# Reading a nanobody interface on a DUF1801 protein, mutation by mutation

The target is a DUF1801 domain-containing protein from Bacteroidota, and the sequence shown may be one domain of it. The nanobody's site was largely helical, mixing nonpolar and charged side chains.

Target sequence: MAKKETNLTLGISEPEKVNEFMKNLKHPMKDSVEYIRSVILSTDKQIGEGIYWNAPTFYFTGKMKPFDPKEYKRYIVGFVFNKQDCIRMVFLQGASVTNRSEILEGDFKDGRKLAVFNSLEDVKAKEADLKKIIKELIKQME

Starting nanobody: QVQLQESGGGLVQAGGSLRLSCAASGSISSRAIPGWYRQAPGKQREFVAISLVTSTLYAGSVKGRFTISRDNAKNTVYLQMNSLEPEDTAVYYCNVTDSGDDYWGQGTQVTVSA

Structure prediction before any mutation:
Amino acid sequence: MAKKETNLTLGISEPEKVNEFMKNLKHPMKDSVEYIRSVILSTDKQIGEGIYWNAPTFYFTGKMKPFDPKEYKRYIVGFVFNKQDCIRMVFLQGASVTNRSEILEGDFKDGRKLAVFNSLEDVKAKEADLKKIIKELIKQME
Amino acid sequence: QVQLQESGGGLVQAGGSLRLSCAASGSISSRAIPGWYRQAPGKQREFVAISLVTSTLYAGSVKGRFTISRDNAKNTVYLQMNSLEPEDTAVYYCNVTDSGDDYWGQGTQVTVSA
């Protein structure tokens, strides 16, 4: 059975798709989404982006040991736009973060964590922890 | 590794214009987030303008009057300030976020007289 590989699993960035998504985004906190996107991309040159699960998703584009594509080993973090009054982000491997960041929430069996941002000010207050989490995840992938 | 040096501050009458420059000591990555912040006496530092990947974010109090720009060939970030008001009086700081690290300049004074 042939596996369908995506640019996420291949580590190929798709910034044009994210740019188009952002042009059409109708979220009240769109400015915060643009800021978070920029912060994530600025954290490491080996962060790529694309549209997965109907939202901007960020993943590692560097060299990795072979893995099963269904494990999403390159995945770093993605937006979830199910609330109009905050920005939610999912870290599929968030439970593996050892720096004990207080911005990660949730008690999920599959190891995922959430981060919730209630305003641009809240994003800025959590920015340092966000970058630390991303750097730790990338280090685990290298 | 990146050192930032601001220039272009000074005294100006209300309604006037100034252009601030921030020279970086090396190449600013295309993923870097340059920005301008300001701090008035007795107030907290606040953002003024931030150059994002595909857009620009301005504080509401300066929108339409201030413009951030960058010249990658010169490794320089600019803040064009038009229609200045006395409330714009502050020390203006250049900031660059690159590779997850924050770099700050030492600041340049802008004083707007009535």
């Amino acid at each position: 059975m042939a596996k369908k590989e995506t640019n996420l699993t291949l580590g190929i960035s798709e910034p044009e798709k994210v740019n188009e998504f952002m042009k059409n985004l109708k979220h009240p906190m769109k400015d915060s989404v643009e800021y978070i996107r920029s912060v994530i991309l600025s954290t490491d040159k080996q962060i790529g982006e694309g549209i997965y699960w109907n939202a901007p998703t960020f993943y590692f584009t560097g060299k990795m040991k072979p893995f099963d594509p269904k494990e999403y080993k390159r995945y770093i973090v993605g937006f979830v736009f199910n609330k109009q009054d905050c920005i939610r982000m999912v870290f599929l491997q968030g439970a593996s973060v050892t720096n004990r960041s207080e911005i990660l929430e949730g008690d999920f069996k599959d190891g995922r964590k959430l981060a919730v941002f209630n305003s641009l000010e809240d994003v800025k207050a959590k920015e340092a922890d966000l970058k630390k989490i991303i750097k730790e995840l990338i280090k685990q992938m290298e | 590794q990146v050192q930032l040096q601001e220039s272009g501050g000074g005294l100006v009458q209300a309604g006037g214009s100034l252009r601030l420059s921030c020279a970086a000591s090396g190449s600013i990555s295309s993923r870097a987030i340059p920005g301008w912040y300001r701090q008035a006496p007795g107030k907290q530092r606040e953002f003024v303008a931030i150059s994002l990947v595909t857009s620009t974010l301005y504080a509401g109090s300066v929108k339409g009057r201030f413009t951030i720009s960058r010249d990658n060939a010169k490794n320089t970030v600019y803040l064009q300030m038009n229609s200045l008001e006395p409330e714009d009086t502050a020390v203006y700081y250049c900031n660059v976020t690159d590779s997850g690290d924050d770099y700050w300049g030492q600041g340049t004074q802008v004083t707007v007289s009535a």

Residues are numbered sequentially along each chain, not by an antibody scheme. All structures and binding effects here were computed, and none was measured in a laboratory. At each step, a script mutated the best nanobody so far, called the reference.

## Step 1: L57Y

L57Y, in CDR2, made the modelled interaction much weaker. Leucine had rested against target D31 and L120, whereas the tyrosine variant could not be placed reliably. The larger, rigid ring may not have fitted there.

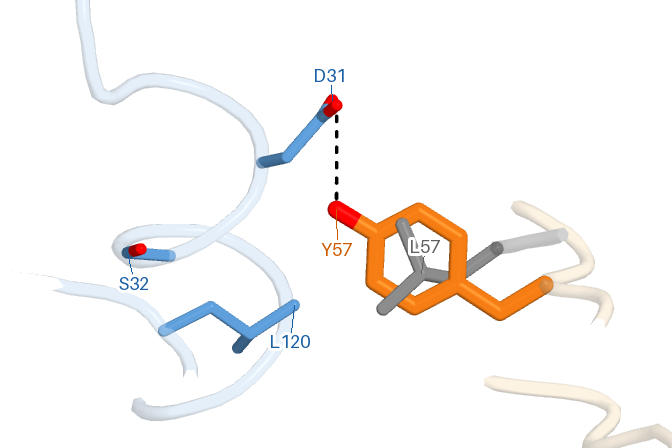
L57Y beside target D31, S32 and L120, with the old side chain in gray, the new one in orange and target residues in blue. Throughout, dashed lines are the polar contacts of just the one model drawn; the text counts only contacts that most of the models share.

## Step 2: P34M

With P34M, in CDR1, computed binding stayed about level, and the reference was unchanged. Neither proline nor methionine touched the target consistently, which probably explains the indifference.

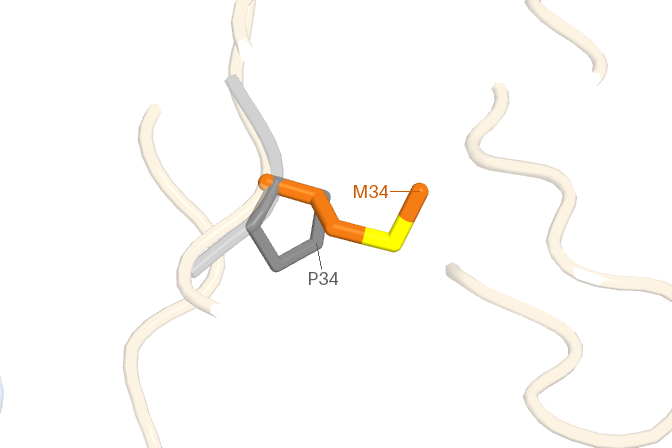
P34M, with no target residue near enough to draw.

## Step 3: V53I

V53I, in CDR2, came out far behind in the prediction. Valine had lain against target S38 and hydrogen-bonded to it through its own backbone. Isoleucine left the binding position uncertain, suggesting that even one more carbon crowded this close approach.

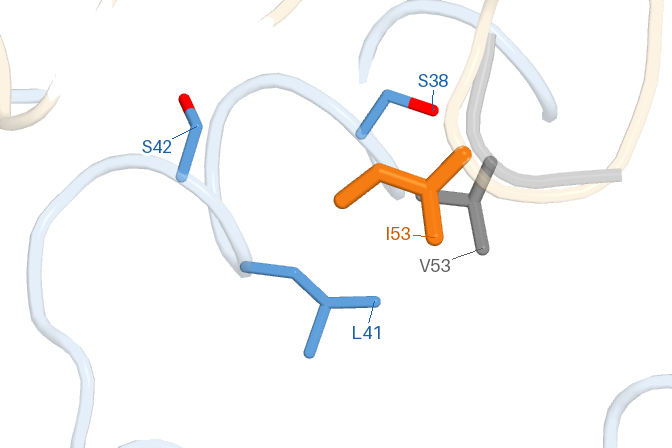
V53I near target S38, L41 and S42.

## Step 4: S99N

S99N, in CDR3, raised computed binding and became the reference. Both serine and asparagine used their backbone to hydrogen-bond with the target's S42 backbone and with its K135. These unchanged contacts did not explain the gain.

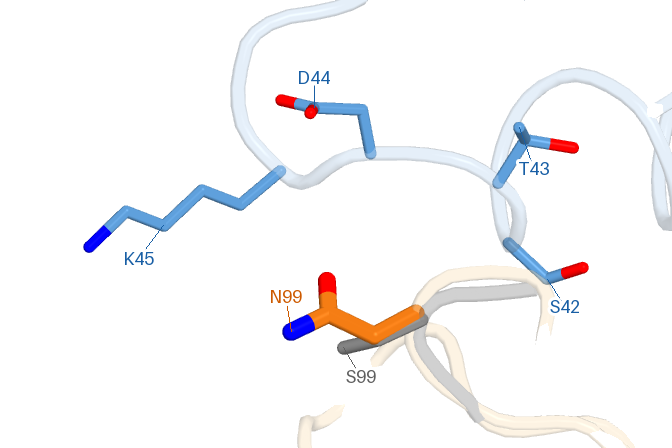
S99N near target S42, T43, D44 and K45.

## Step 5: R31N

Computed binding fell sharply with R31N, in CDR1. Arginine had hydrogen-bonded to the backbone of target L41, D44 and I47 while lying against L41 and K45. The asparagine variant had no dependable placement. Arginine's long reach and branched, hydrogen-donating tip suit backbone carbonyls, and asparagine was probably too short to substitute.

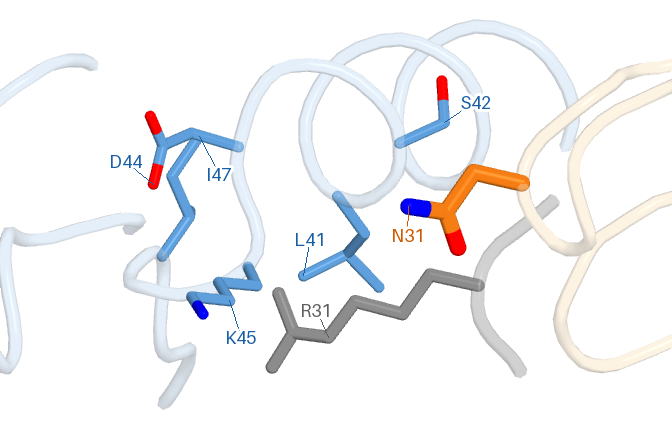
R31N near target L41, D44, K45 and I47.

## Step 6: T54S

T54S, in CDR2, finished about even in the prediction and was not kept. Threonine had only grazed target N19 and R37, while serine hydrogen-bonded to R37. A new hydrogen bond may bring little when it merely replaces bonds to water.

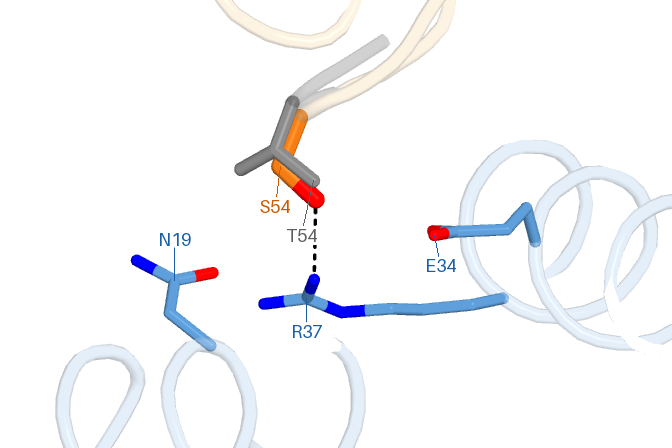
T54S near target N19, E34 and R37.

## Step 7: I50F

The modelled interaction got stronger with I50F, in CDR2, which joined S99N in the reference. Isoleucine and phenylalanine both leaned on target Y35. The partner was the same, but a broad aromatic ring plausibly covered the tyrosine better.

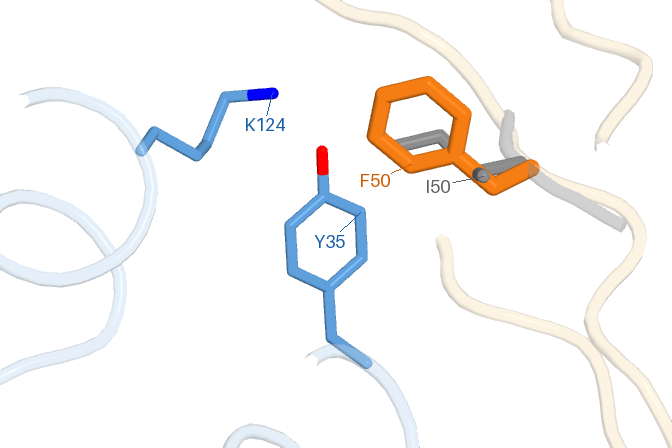
I50F near target Y35 and K124.

## Step 8: G100S

G100S, in CDR3, lowered computed binding. Serine preserved glycine's backbone hydrogen bond to the backbone of target S42 and added contact with target K135. The loss despite this addition suggested that the loop benefited from glycine's small size or freedom to bend.

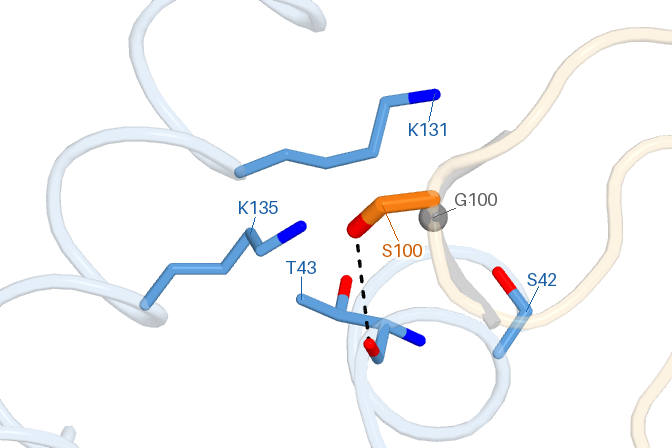
G100S near target S42, T43, K131 and K135.

## Step 9: L57F

L57F fell far behind the reference in the prediction. Leucine now touched target Y35 as well as D31 and L120, but phenylalanine yielded no trustworthy arrangement. Since it lacks tyrosine's hydroxyl, the ring itself was the likelier problem in both cases.

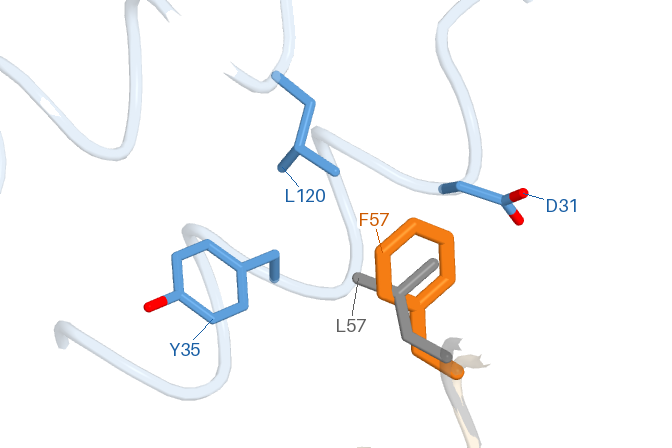
L57F near target D31, Y35 and L120.

## Step 10: S55Q

S55Q, in CDR2, weakened the modelled interaction. Serine had hydrogen-bonded to target E34, which glutamine only rested against. Nanobody T54 picked up a bond to E34, but nanobody L57 lost contact with target L120, and nanobody D102 came close to the like-charged target E127. The longer side chain may have shifted the fit unfavorably.

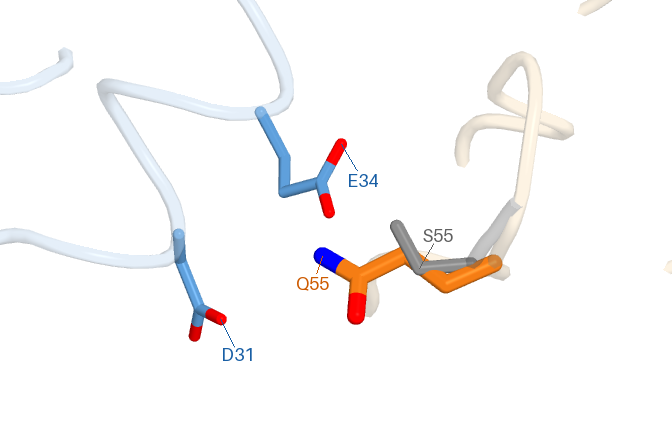
S55Q near target D31 and E34.

## Step 11: L52I

L52I, in CDR2, sent computed binding steeply down. Both isomers nestled against target E34, Y35 and S38, so the contacts offered no explanation. Isoleucine branches closer to the backbone, and that shape may have sat poorly against the helix.

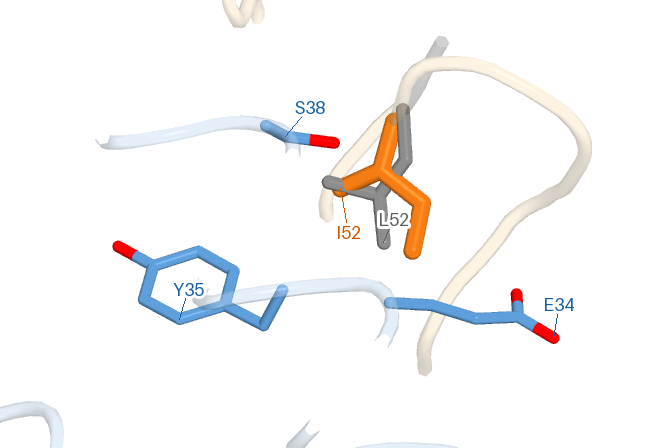
L52I near target E34, Y35 and S38.

## Step 12: L57V

With L57V, the modelled interaction became much weaker. Where leucine had spanned target D31, Y35 and L120, valine merely brushed L120. Taken with the aromatic variants, this suggested a space that valine underfilled and rings fitted badly.

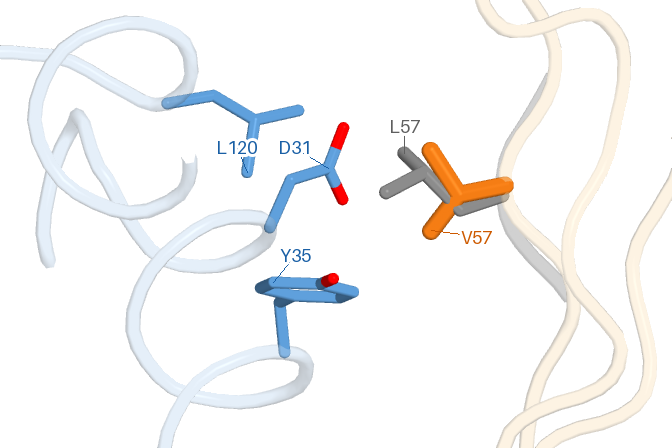
L57V near target D31, Y35 and L120.

## Step 13: T97K

T97K, in CDR3, came out ahead in the prediction and entered the reference alongside S99N and I50F. Threonine had hardly reached target S42 and K131, whereas lysine formed a salt bridge with target E127.

Elsewhere, nanobody T54 gained a hydrogen bond to target E34, and the backbone of nanobody G100 gained one to target K131. Nanobody D102 also came near E127, a repulsive pairing. Lysine's positive charge probably helped by complementing that acidic spot, though the other shifts may have contributed.

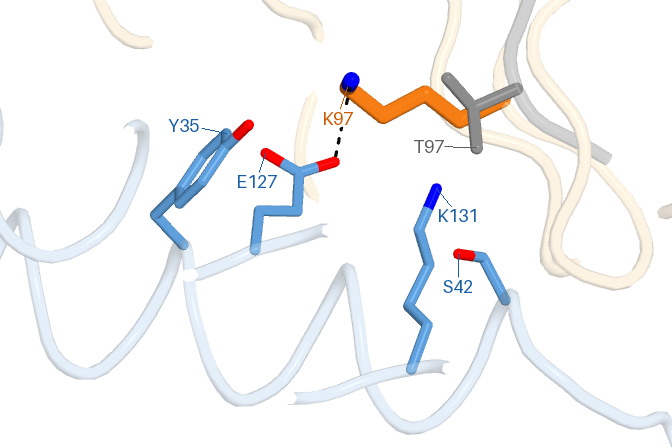
T97K near target Y35, S42, E127 and K131.

## Step 14: L57Y

L57Y, now made on the updated reference, cut computed binding heavily. Tyrosine touched target D31 and L120 but lacked leucine's contact with Y35, and nanobody framework residue F47 lost its hold on L120. The ring apparently disturbed a neighbor's fit as well as its own.

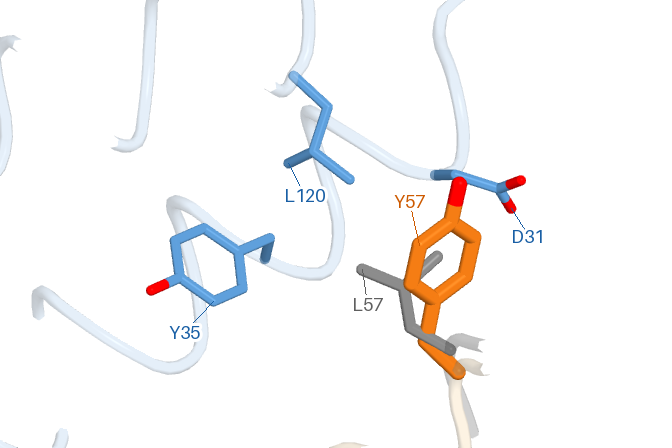
L57Y near target D31, Y35 and L120.

## Step 15: R31M

R31M trailed by a wide margin in the prediction. Methionine kept contact with target L41, but gave up arginine's contact with K45 and its hydrogen bonds to the backbone of L41 and I47. Asparagine had offered polarity without length, and methionine length without hydrogen donors, so the position seemed to need both.

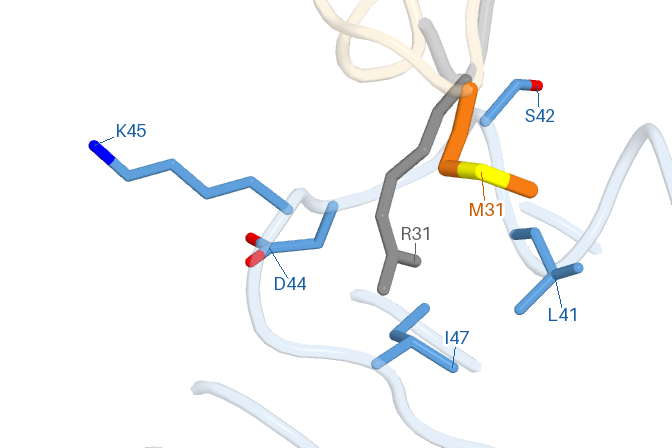
R31M near target L41, D44, K45 and I47.

## Step 16: G100Y

G100Y greatly weakened the modelled interaction. Glycine's backbone had hydrogen-bonded to the backbone of target S42 and T43, and to target K131. Tyrosine traded these bonds for contact with T43 and K135. Hydrogen bonds from nanobody T54 to target E34 and from nanobody N99 to target K135 also disappeared. As with serine, a side chain seemed to hinder the loop, and the bulkier one cost more.

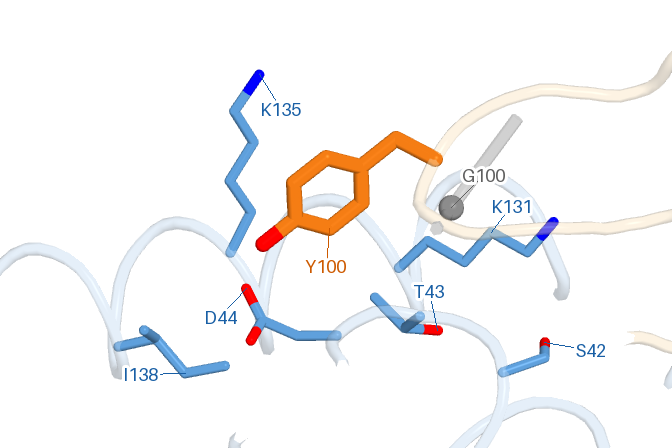
G100Y near target S42, T43, K131 and K135.

## Step 17: N99R

N99R left computed binding essentially unchanged, so asparagine stayed. Arginine retained the backbone pairing with target S42 but lost the backbone bond to target K135, while nanobody K97 gained contact with target Y35. The loss and gain may have offset each other.

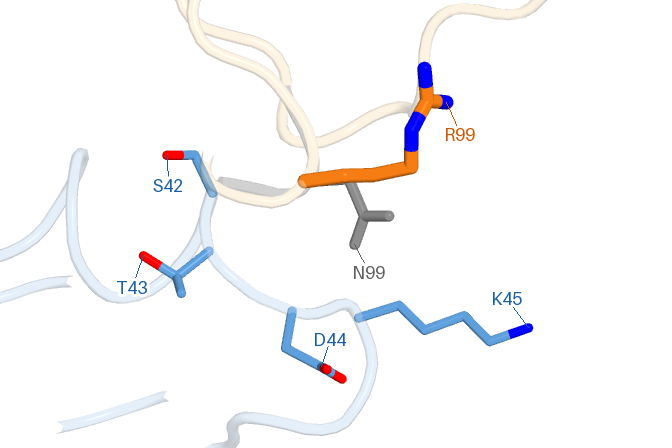
N99R near target S42, T43, D44 and K45.

## The final design

The best design overall carried I50F, T97K and S99N. It came out far ahead of the starting nanobody in the prediction, with a confidently modelled interface.

Final nanobody: QVQLQESGGGLVQAGGSLRLSCAASGSISSRAIPGWYRQAPGKQREFVAFSLVTSTLYAGSVKGRFTISRDNAKNTVYLQMNSLEPEDTAVYYCNVKDNGDDYWGQGTQVTVSA

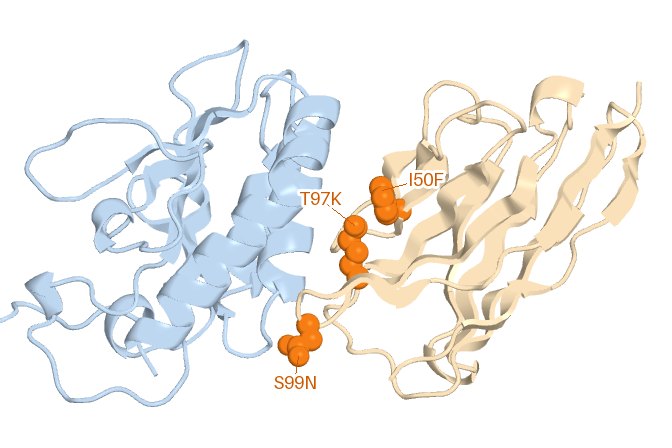
The whole final complex, with the target in pale blue, the nanobody in pale orange and side chains that differ from the start as orange spheres.

## What the predictions favor against this target

The predictions favor closely matched nonpolar side chains over the target's Y35, S38 and L120: phenylalanine at nanobody position 50, leucines at 52 and 57, and valine at 53. Nanobody I33 and F47 extended this surface, though neither was varied.

Among polar contacts, they favor arginine at nanobody position 31 to reach the target backbone at L41 and I47, serine at 55 near target E34, and lysine at 97 to pair with target E127. The CDR3 backbone paired with the target's at S42 and T43, faring best with glycine at 100 and with asparagine or, about equally, arginine at 99. Nanobody D102, also untested, formed a salt bridge with target K131.

The changes to avoid are rings or valine at 57, isoleucine at 52 or 53, glutamine at 55, a side chain at 100, and shorter, uncharged replacements for arginine at 31. On this surface, even swaps that look conservative can cost a great deal of predicted binding.